Sequential swaps in a 71-residue minibinder against a STAS/SEC14 domain-containing protein

The target is a STAS/SEC14 domain-containing protein from an unclassified Bacteroidota.

Target sequence: MKHTIRYDDEHQLLIQTINGFFTTEETKQFGSLYLELLKDKPYRQLIVDLRNAGNMESRETRSITNEMLNIAQFTDVVYVGASAATRMIAKVLMKLGSLKAESNFVKDMDEAYNWLEKRRK

Starting design: SDEGFKALVRKLLSLLKQLVEAKKQGNKAAAKILKEQAINTADIMMEIVSPDEAKYLDEEELDKVLAKIKN

Folding the sequences together gives this model.
Amino acid sequence: MKHTIRYDDEHQLLIQTINGFFTTEETKQFGSLYLELLKDKPYRQLIVDLRNAGNMESRETRSITNEMLNIAQFTDVVYVGASAATRMIAKVLMKLGSLKAESNFVKDMDEAYNWLEKRRK
Amino acid sequence: SDEGFKALVRKLLSLLKQLVEAKKQGNKAAAKILKEQAINTADIMMEIVSPDEAKYLDEEELDKVLAKIKN
Repeated sequence: MKHTIRYDDEHQLLIQTINGFFTTEETKQFGSLYLELLKDKPYRQLIVDLRNAGNMESRETRSITNEMLNIAQFTDVVYVGASAATRMIAKVLMKLGSLKAESNFVKDMDEAYNWLEKRRK
Repeated sequence: SDEGFKALVRKLLSLLKQLVEAKKQGNKAAAKILKEQAINTADIMMEIVSPDEAKYLDEEELDKVLAKIKN
């Protein structure tokens, strides 16, 4: 899989990096990884790095992704590096969608870490 | 097209404002329809948006309207 995910021990959160086209099968694979990587961890926070992301396969891919994030019980999910136009439209889709986690869109990793740290209080 | 995207921006903002009002009134049937229409409009916008079209969206206005919508 061309995408990556890792636990950042320093910040105690998951970092998922999307590279190119993102499929329904790939989001299901991430669903299994979230549960394993968060086992016995103190927080349930995710950074999704979209700086090299391409399109999603379908609207269904987005719906299933939100379901996987809900099953993993993430409290906060922050998306990094979407274009301004994409970010604003995606905010609508996330607000009206089924994602239970609080979400935000930021320009870079520093903003992502800062936002997530504030959420812990 | 710029004019087509601008029309979608106006439609989306109108639908979101109507959704806020329907939720304030407790009108669950209208809220469900408006939410679905807003999602459909945003999906179309996502499919056609180009980087230059961000100028037609006022992020401050959008954030304020979205903040009024409770899940």

Both the structures and the outcomes below are computed, judged at the modelled binding interface, and not measured in the laboratory.

Round 1. Under F5Q + L16Q, binding to the target is predicted to be far worse, and the starting design remains the best design so far. Both positions lie on the binder's helix 1. In the starting design, F5 packs against the target's I89 and L16 against its V92. After the swaps, neither glutamine is placed with confidence at the interface. A likely reason is that a polar side chain is a poor partner for these greasy target residues. The two swaps come together, so their shares of the loss cannot be separated.

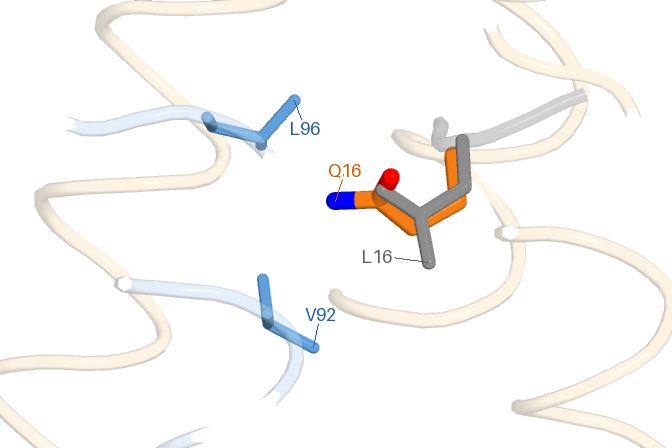
Close-up of L16Q near target residues V92 and L96, with the old side chain in gray, the new one in orange and the target's residues in blue. The close-ups each come from a single predicted structure, whose polar contacts are dashed; the description keeps to bonds found in a majority of the models.

Round 2. F5Y + V49Q yields a binder that, compared to the best design so far, is predicted to grip the target just as firmly; the starting design is kept. Position 5 is on helix 1 and position 49 in the loop after helix 2, and both original side chains pack on the target's I89. Y5 now only grazes I89. Q49 keeps I89, adds contact with A85 and forms a hydrogen bond to T86. The weaker contact at one position may be offset by the new ones at the other.

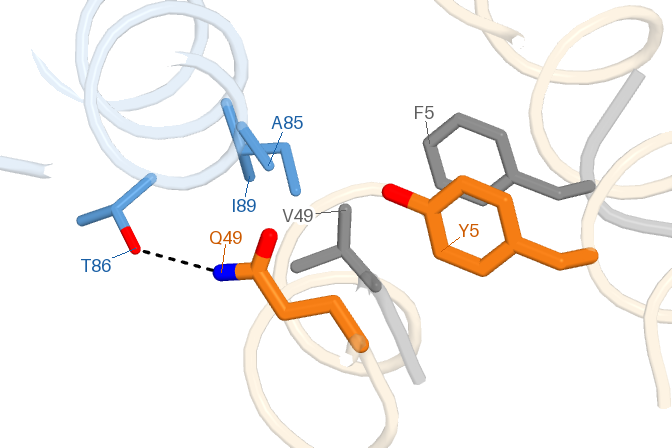
Close-up of V49Q and F5Y near target residues A85, T86 and I89.

Round 3 tests S50R + L62A. Predicted outcome: no change in affinity, so the starting design stays in place. S50, in the loop after helix 2, makes only slight contact with the target's A85, and R50 does the same. L62, on helix 4, packs on the target's M88 and V92; the smaller A62 keeps M88 but loses V92. Elsewhere in the binder, L13 gains contact with M88 and V49 with A85, while K35 loses its hydrogen bond to the backbone of L96 and E59 its packing on M88. These gains and losses plausibly balance.

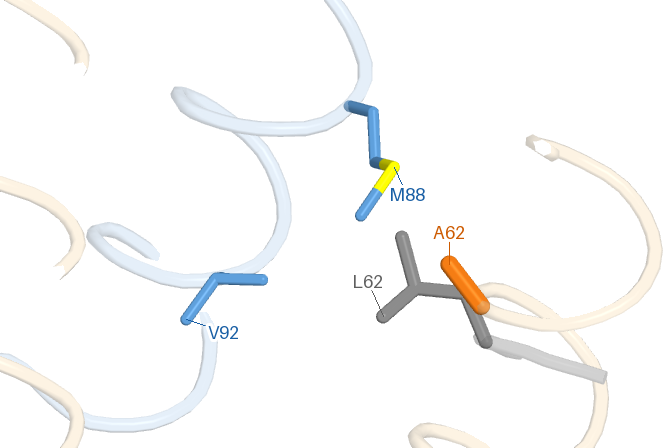
Close-up of L62A near target residues M88 and V92.

Round 4. With D43Y + E47Q applied, binding to the target is presumably reduced, and the starting design is carried on. Both positions are on helix 2. D43 packs on the target's R59 and forms salt bridges with R59 and R62. Y43 still packs on R59, but both salt bridges are gone. E47 has no steady partner, and Q47 makes only light contact with the target's N55 and M56. The binder's L57 also picks up I89. The loss probably reflects tyrosine's lack of a negative charge to pair with the two arginines.

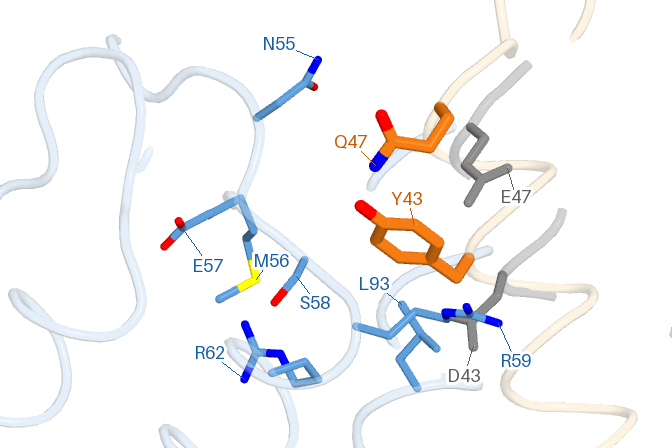
Close-up of D43Y and E47Q near target residues N55, M56, E57, S58, R59, R62 and L93.

Round 5. The A29E + L57F variant is predicted to bring no gain and no loss, so the starting design is retained. Position 29, on helix 2, has no steady target contact with either residue. L57, in the loop before helix 4, packs on the target's M88; F57 packs on M88 and also on I89. The binder's V49 gains A85 as well. The contacts alone do not explain why these additions bring no predicted benefit.

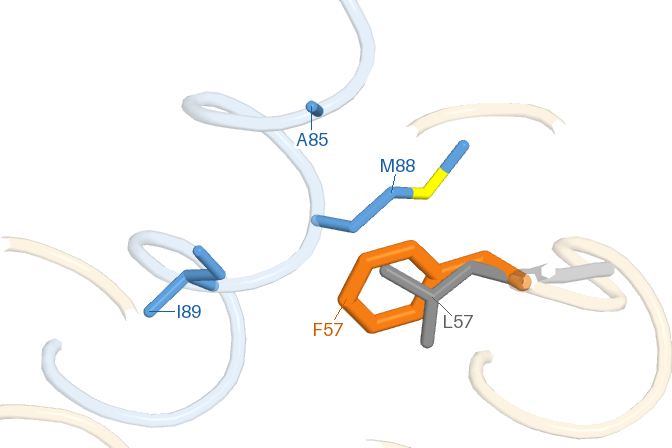
Close-up of L57F near target residues A85, M88 and I89.

Round 6. Under L16K + M46L, binding to the target is predicted to be far worse, and the starting design stands. K16, on helix 1, still packs on the target's V92, as L16 does. On helix 2, M46 packs on the target's T86, I89 and A90, whereas L46 keeps only the first two. The damage spreads to helix 4: E59 loses its salt bridge with R87, D63 its salt bridge with K91, and L62 its packing on M88. L57 gains I89. A charged lysine is probably ill suited to the greasy surroundings of V92, though M46L may contribute.

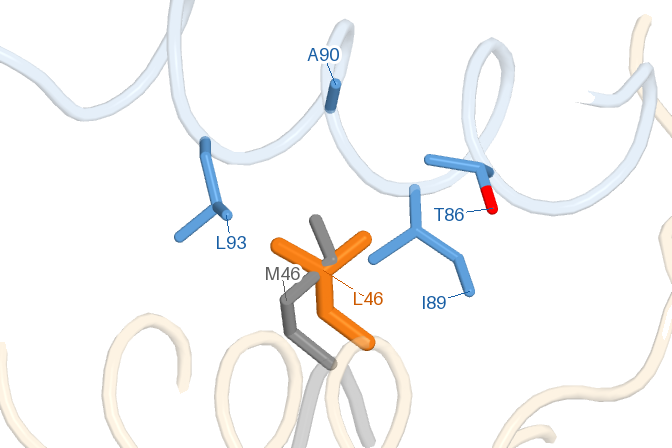
Close-up of M46L near target residues T86, I89, A90 and L93.

Round 7. M45Q + L62I yields a binder that, compared to the best design so far, is predicted to grip the target less firmly; the starting design is kept. On helix 2, M45 packs on the target's I89, and so does Q45. On helix 4, I62 holds M88 but loses the V92 contact that L62 makes. V49 gains A85. The lost V92 contact is not a full explanation, since L62A loses it too without a predicted penalty in round 3. Glutamine's polarity beside greasy I89 may matter, but the pair leaves this open.

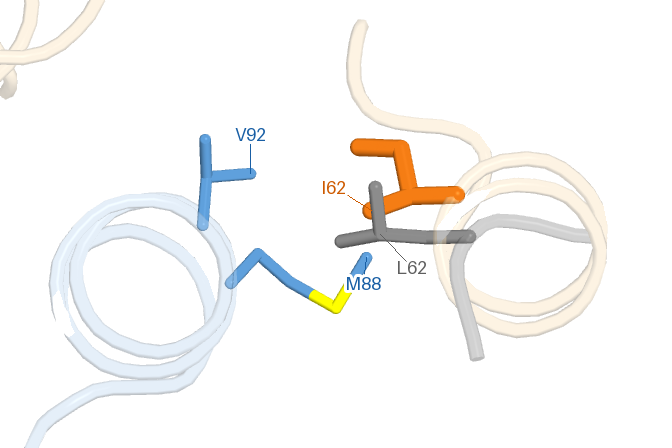
Close-up of L62I near target residues M88 and V92.

Round 8 tests L12Y + L62F. Predicted outcome: loss of affinity, so the starting design remains the reference. L12, on helix 1, packs on the target's V92. Y12 keeps that contact and adds a hydrogen bond to the backbone of I89. On helix 4, however, F62 has no steady contact in place of L62's packing on M88 and V92. The binder's F5 also loses I89, while I39 gains L93. The larger aromatic side chains may fit this surface less well, and which of them costs more is unclear.

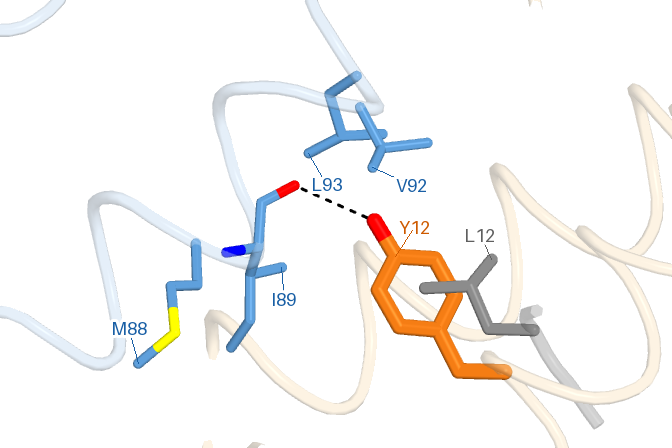
Close-up of L12Y near target residues M88, I89, V92 and L93.

Round 9. With D63Y + N71Q applied, binding to the target is presumably maintained, and the starting design is carried on. D63, on helix 4, forms a salt bridge with the target's K91; Y63 instead packs on K91 and M88. At the binder's end, N71 only brushes K95, while Q71 forms a hydrogen bond to the backbone of K95. L57 gains I89, but E59 loses its salt bridges with R87 and K91. The new packing and hydrogen bond may make up for the lost charge pairs.

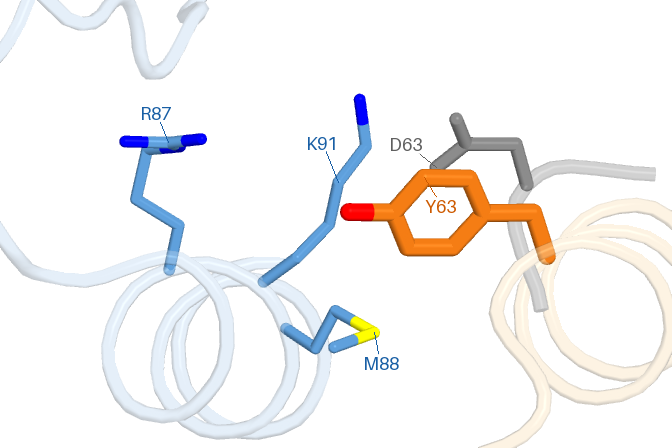
Close-up of D63Y near target residues R87, M88 and K91.

Round 10. The L12Y + E47A variant is predicted to bind the target worse, and the starting design is retained. On helix 1, Y12 packs on the target's V92 just as L12 does. On helix 2, position 47 has no steady contact before or after. L19 gains L96 and L57 gains I89, but F5 again loses I89, as in round 8. The tyrosine's extra size may disturb its neighbor on the same helix. Position 47 touches nothing, which makes L12Y the likelier cause without proving it.

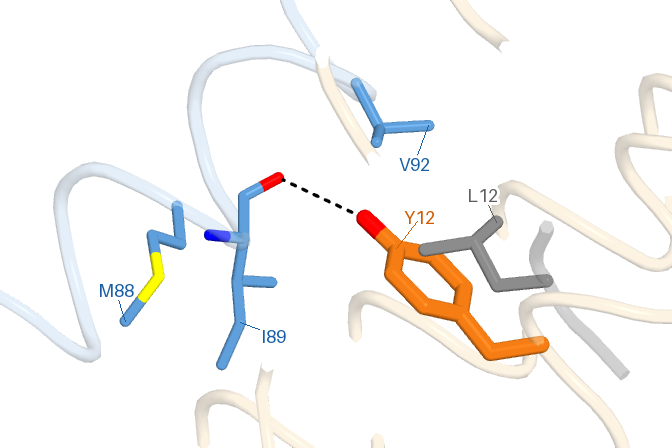
Close-up of L12Y near target residues M88, I89 and V92.

Round 11. Under V49F + L62M, binding to the target is predicted to be worse, and the starting design stands. In the loop after helix 2, V49 packs on the target's I89, while F49 reaches A85 and T86 as well. On helix 4, M62 keeps M88 but loses V92. F5 loses its contact with I89. The bulky ring at position 49 may compete with F5 for that residue, so that more contact at one position does not mean a better interface overall.

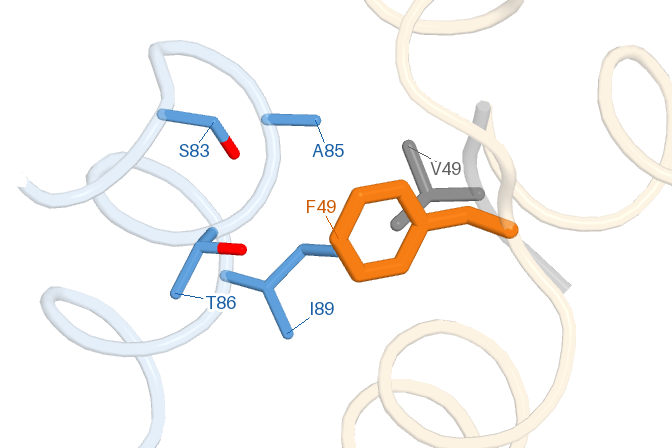
Close-up of V49F near target residues S83, A85, T86 and I89.

Round 12. K35R + A54E yields a binder that, compared to the best design so far, is predicted to grip the target just as firmly; the starting design is kept. On helix 2, R35 repeats what K35 does, packing on the target's L96 and forming a hydrogen bond to its backbone. On helix 3, A54 packs on the target's A84 and A85, and E54 keeps only A85. L57 gains I89. Arginine shares lysine's positive charge, which fits the unchanged contacts at position 35.

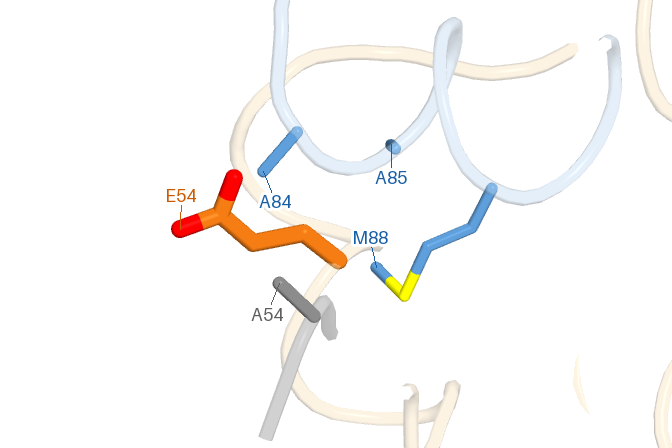
Close-up of A54E near target residues A84, A85 and M88.

Round 13 tests L16K + D43E. Predicted outcome: a large loss of affinity, so the starting design remains the reference. L16 on helix 1 packs on the target's V92, and D43 on helix 2 packs on R59 and forms salt bridges with R59 and R62. After the swaps, neither new side chain is placed with confidence. Glutamate keeps the negative charge of aspartate, so charge alone does not account for the result. Lysine in a greasy spot is a plausible cause, as in round 6, but D43E cannot be cleared.

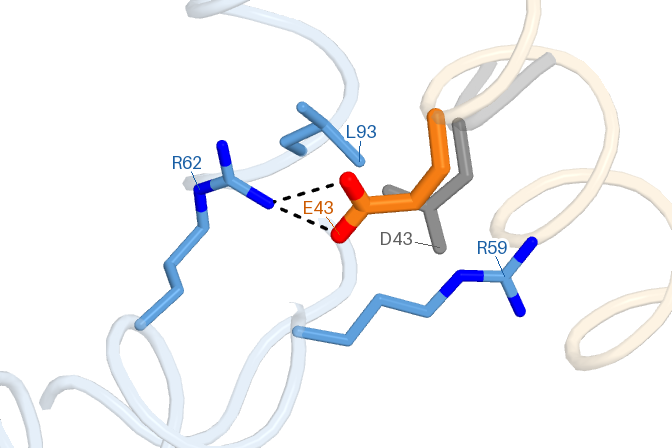
Close-up of D43E near target residues R59, R62 and L93.

Round 14. With K23Q + I39E applied, binding to the target is presumably enhanced, and this variant becomes the best design so far. Position 23, on helix 1, has no steady target contact with either residue. On helix 2, I39 packs on the target's L96; E39 turns to R59 instead, packing on it and forming salt bridges with R59 and R62. There are costs: K35 loses both its contacts with L96, and E59 its salt bridge with R87. A second negative charge facing two arginines, alongside D43, is the likely source of the gain.

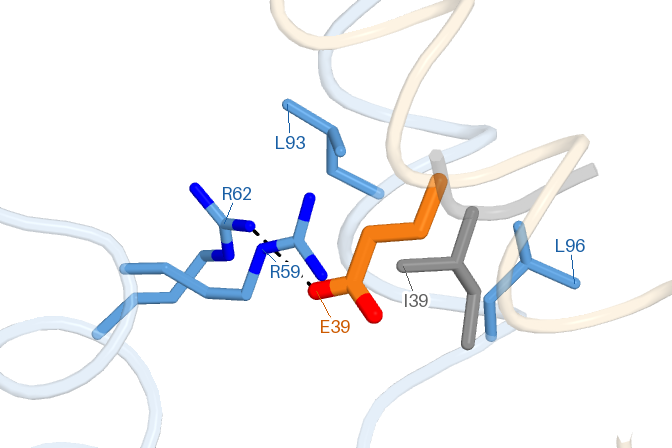
Close-up of I39E near target residues R59, R62, L93 and L96.

Round 15. The E47K + L57F variant, built on the design from round 14, is predicted to bind the target better and becomes the best design so far. Position 47, on helix 2, has no steady target contact before or after. In the loop before helix 4, L57 packs on the target's A85 and M88, while F57 keeps only M88. V49 takes up the contact with A85. So small a rearrangement does not clearly explain the gain, and L57F brought no predicted change in round 5, when it was paired with A29E in the earlier design.

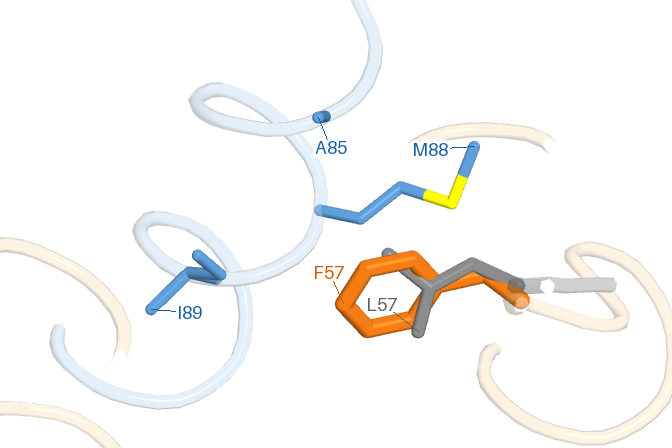
Close-up of L57F near target residues A85, M88 and I89.

Round 16. Under D43S + S50V, binding to the target is predicted to be far worse, and the design from round 15 is kept. On helix 2, D43 forms salt bridges with the target's R59 and R62; S43 has only a faint contact with L93. In the loop, V50 grazes A85 just as S50 does. E39 loses its packing on R59 and its salt bridge with that residue, and F5 loses I89. Serine carries no charge to hold the arginines, which probably accounts for much of the loss.

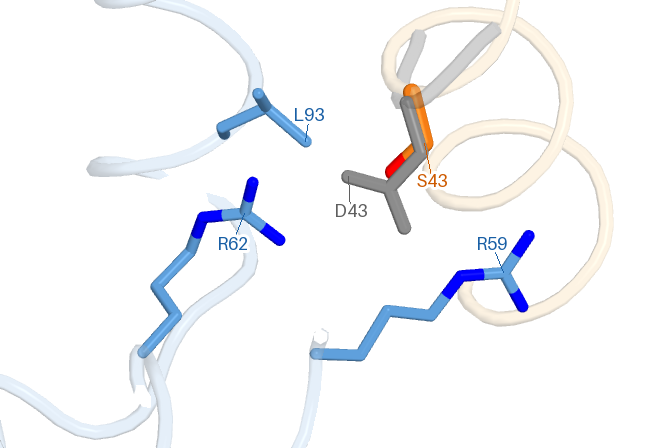
Close-up of D43S near target residues R59, R62 and L93.

The overall best is the design from round 15, which carries K23Q, I39E, E47K and L57F and is predicted to bind far better than the starting design.

Final design: SDEGFKALVRKLLSLLKQLVEAQKQGNKAAAKILKEQAENTADIMMKIVSPDEAKYFDEEELDKVLAKIKN

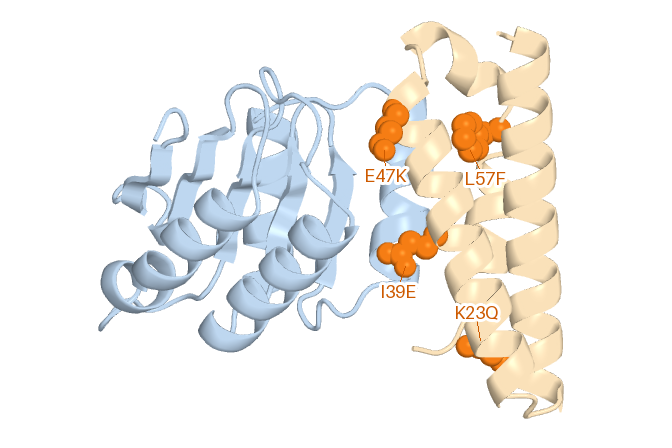
The whole final complex, with the target in pale blue, the binder in pale orange and the side chains that differ from the start as orange spheres.

What this target wants from a binder, as far as the predictions favor anything, is negative charge on one side and a greasy face beside it. The target's R59 and R62 call for acids at binder positions 39 and 43. Glutamate at 39 arrives with a gain, while tyrosine and serine at 43 both come with losses. Aspartate is the safest choice at 43, since glutamate was tried only alongside the damaging L16K.

The target's I89 and V92, with M88 close by, favor greasy side chains of the right size. Leucine is favored at 16, where glutamine and lysine both accompany large losses, and at 12, where tyrosine comes with a loss twice. Phenylalanine suits position 5, though tyrosine is tolerated in one pair. Methionine appears sound at 45 and 46, on thinner evidence. At 49, glutamine is tolerated, but bulky phenylalanine comes with a loss. Position 62 is ambiguous: alanine is tolerated, while isoleucine, phenylalanine and methionine appear only in weaker pairs. Phenylalanine at 57 is neutral in one pair and part of a gain in another.

Near the target's K91 and K95, acids at 59 and 63 form salt bridges, yet tyrosine at 63 costs nothing in its pair. Either basic residue serves at 35, and position 54 accepts glutamate. The main things to avoid are polar or charged side chains at 16, loss of the acid at 43, and extra bulk at 12 or 49.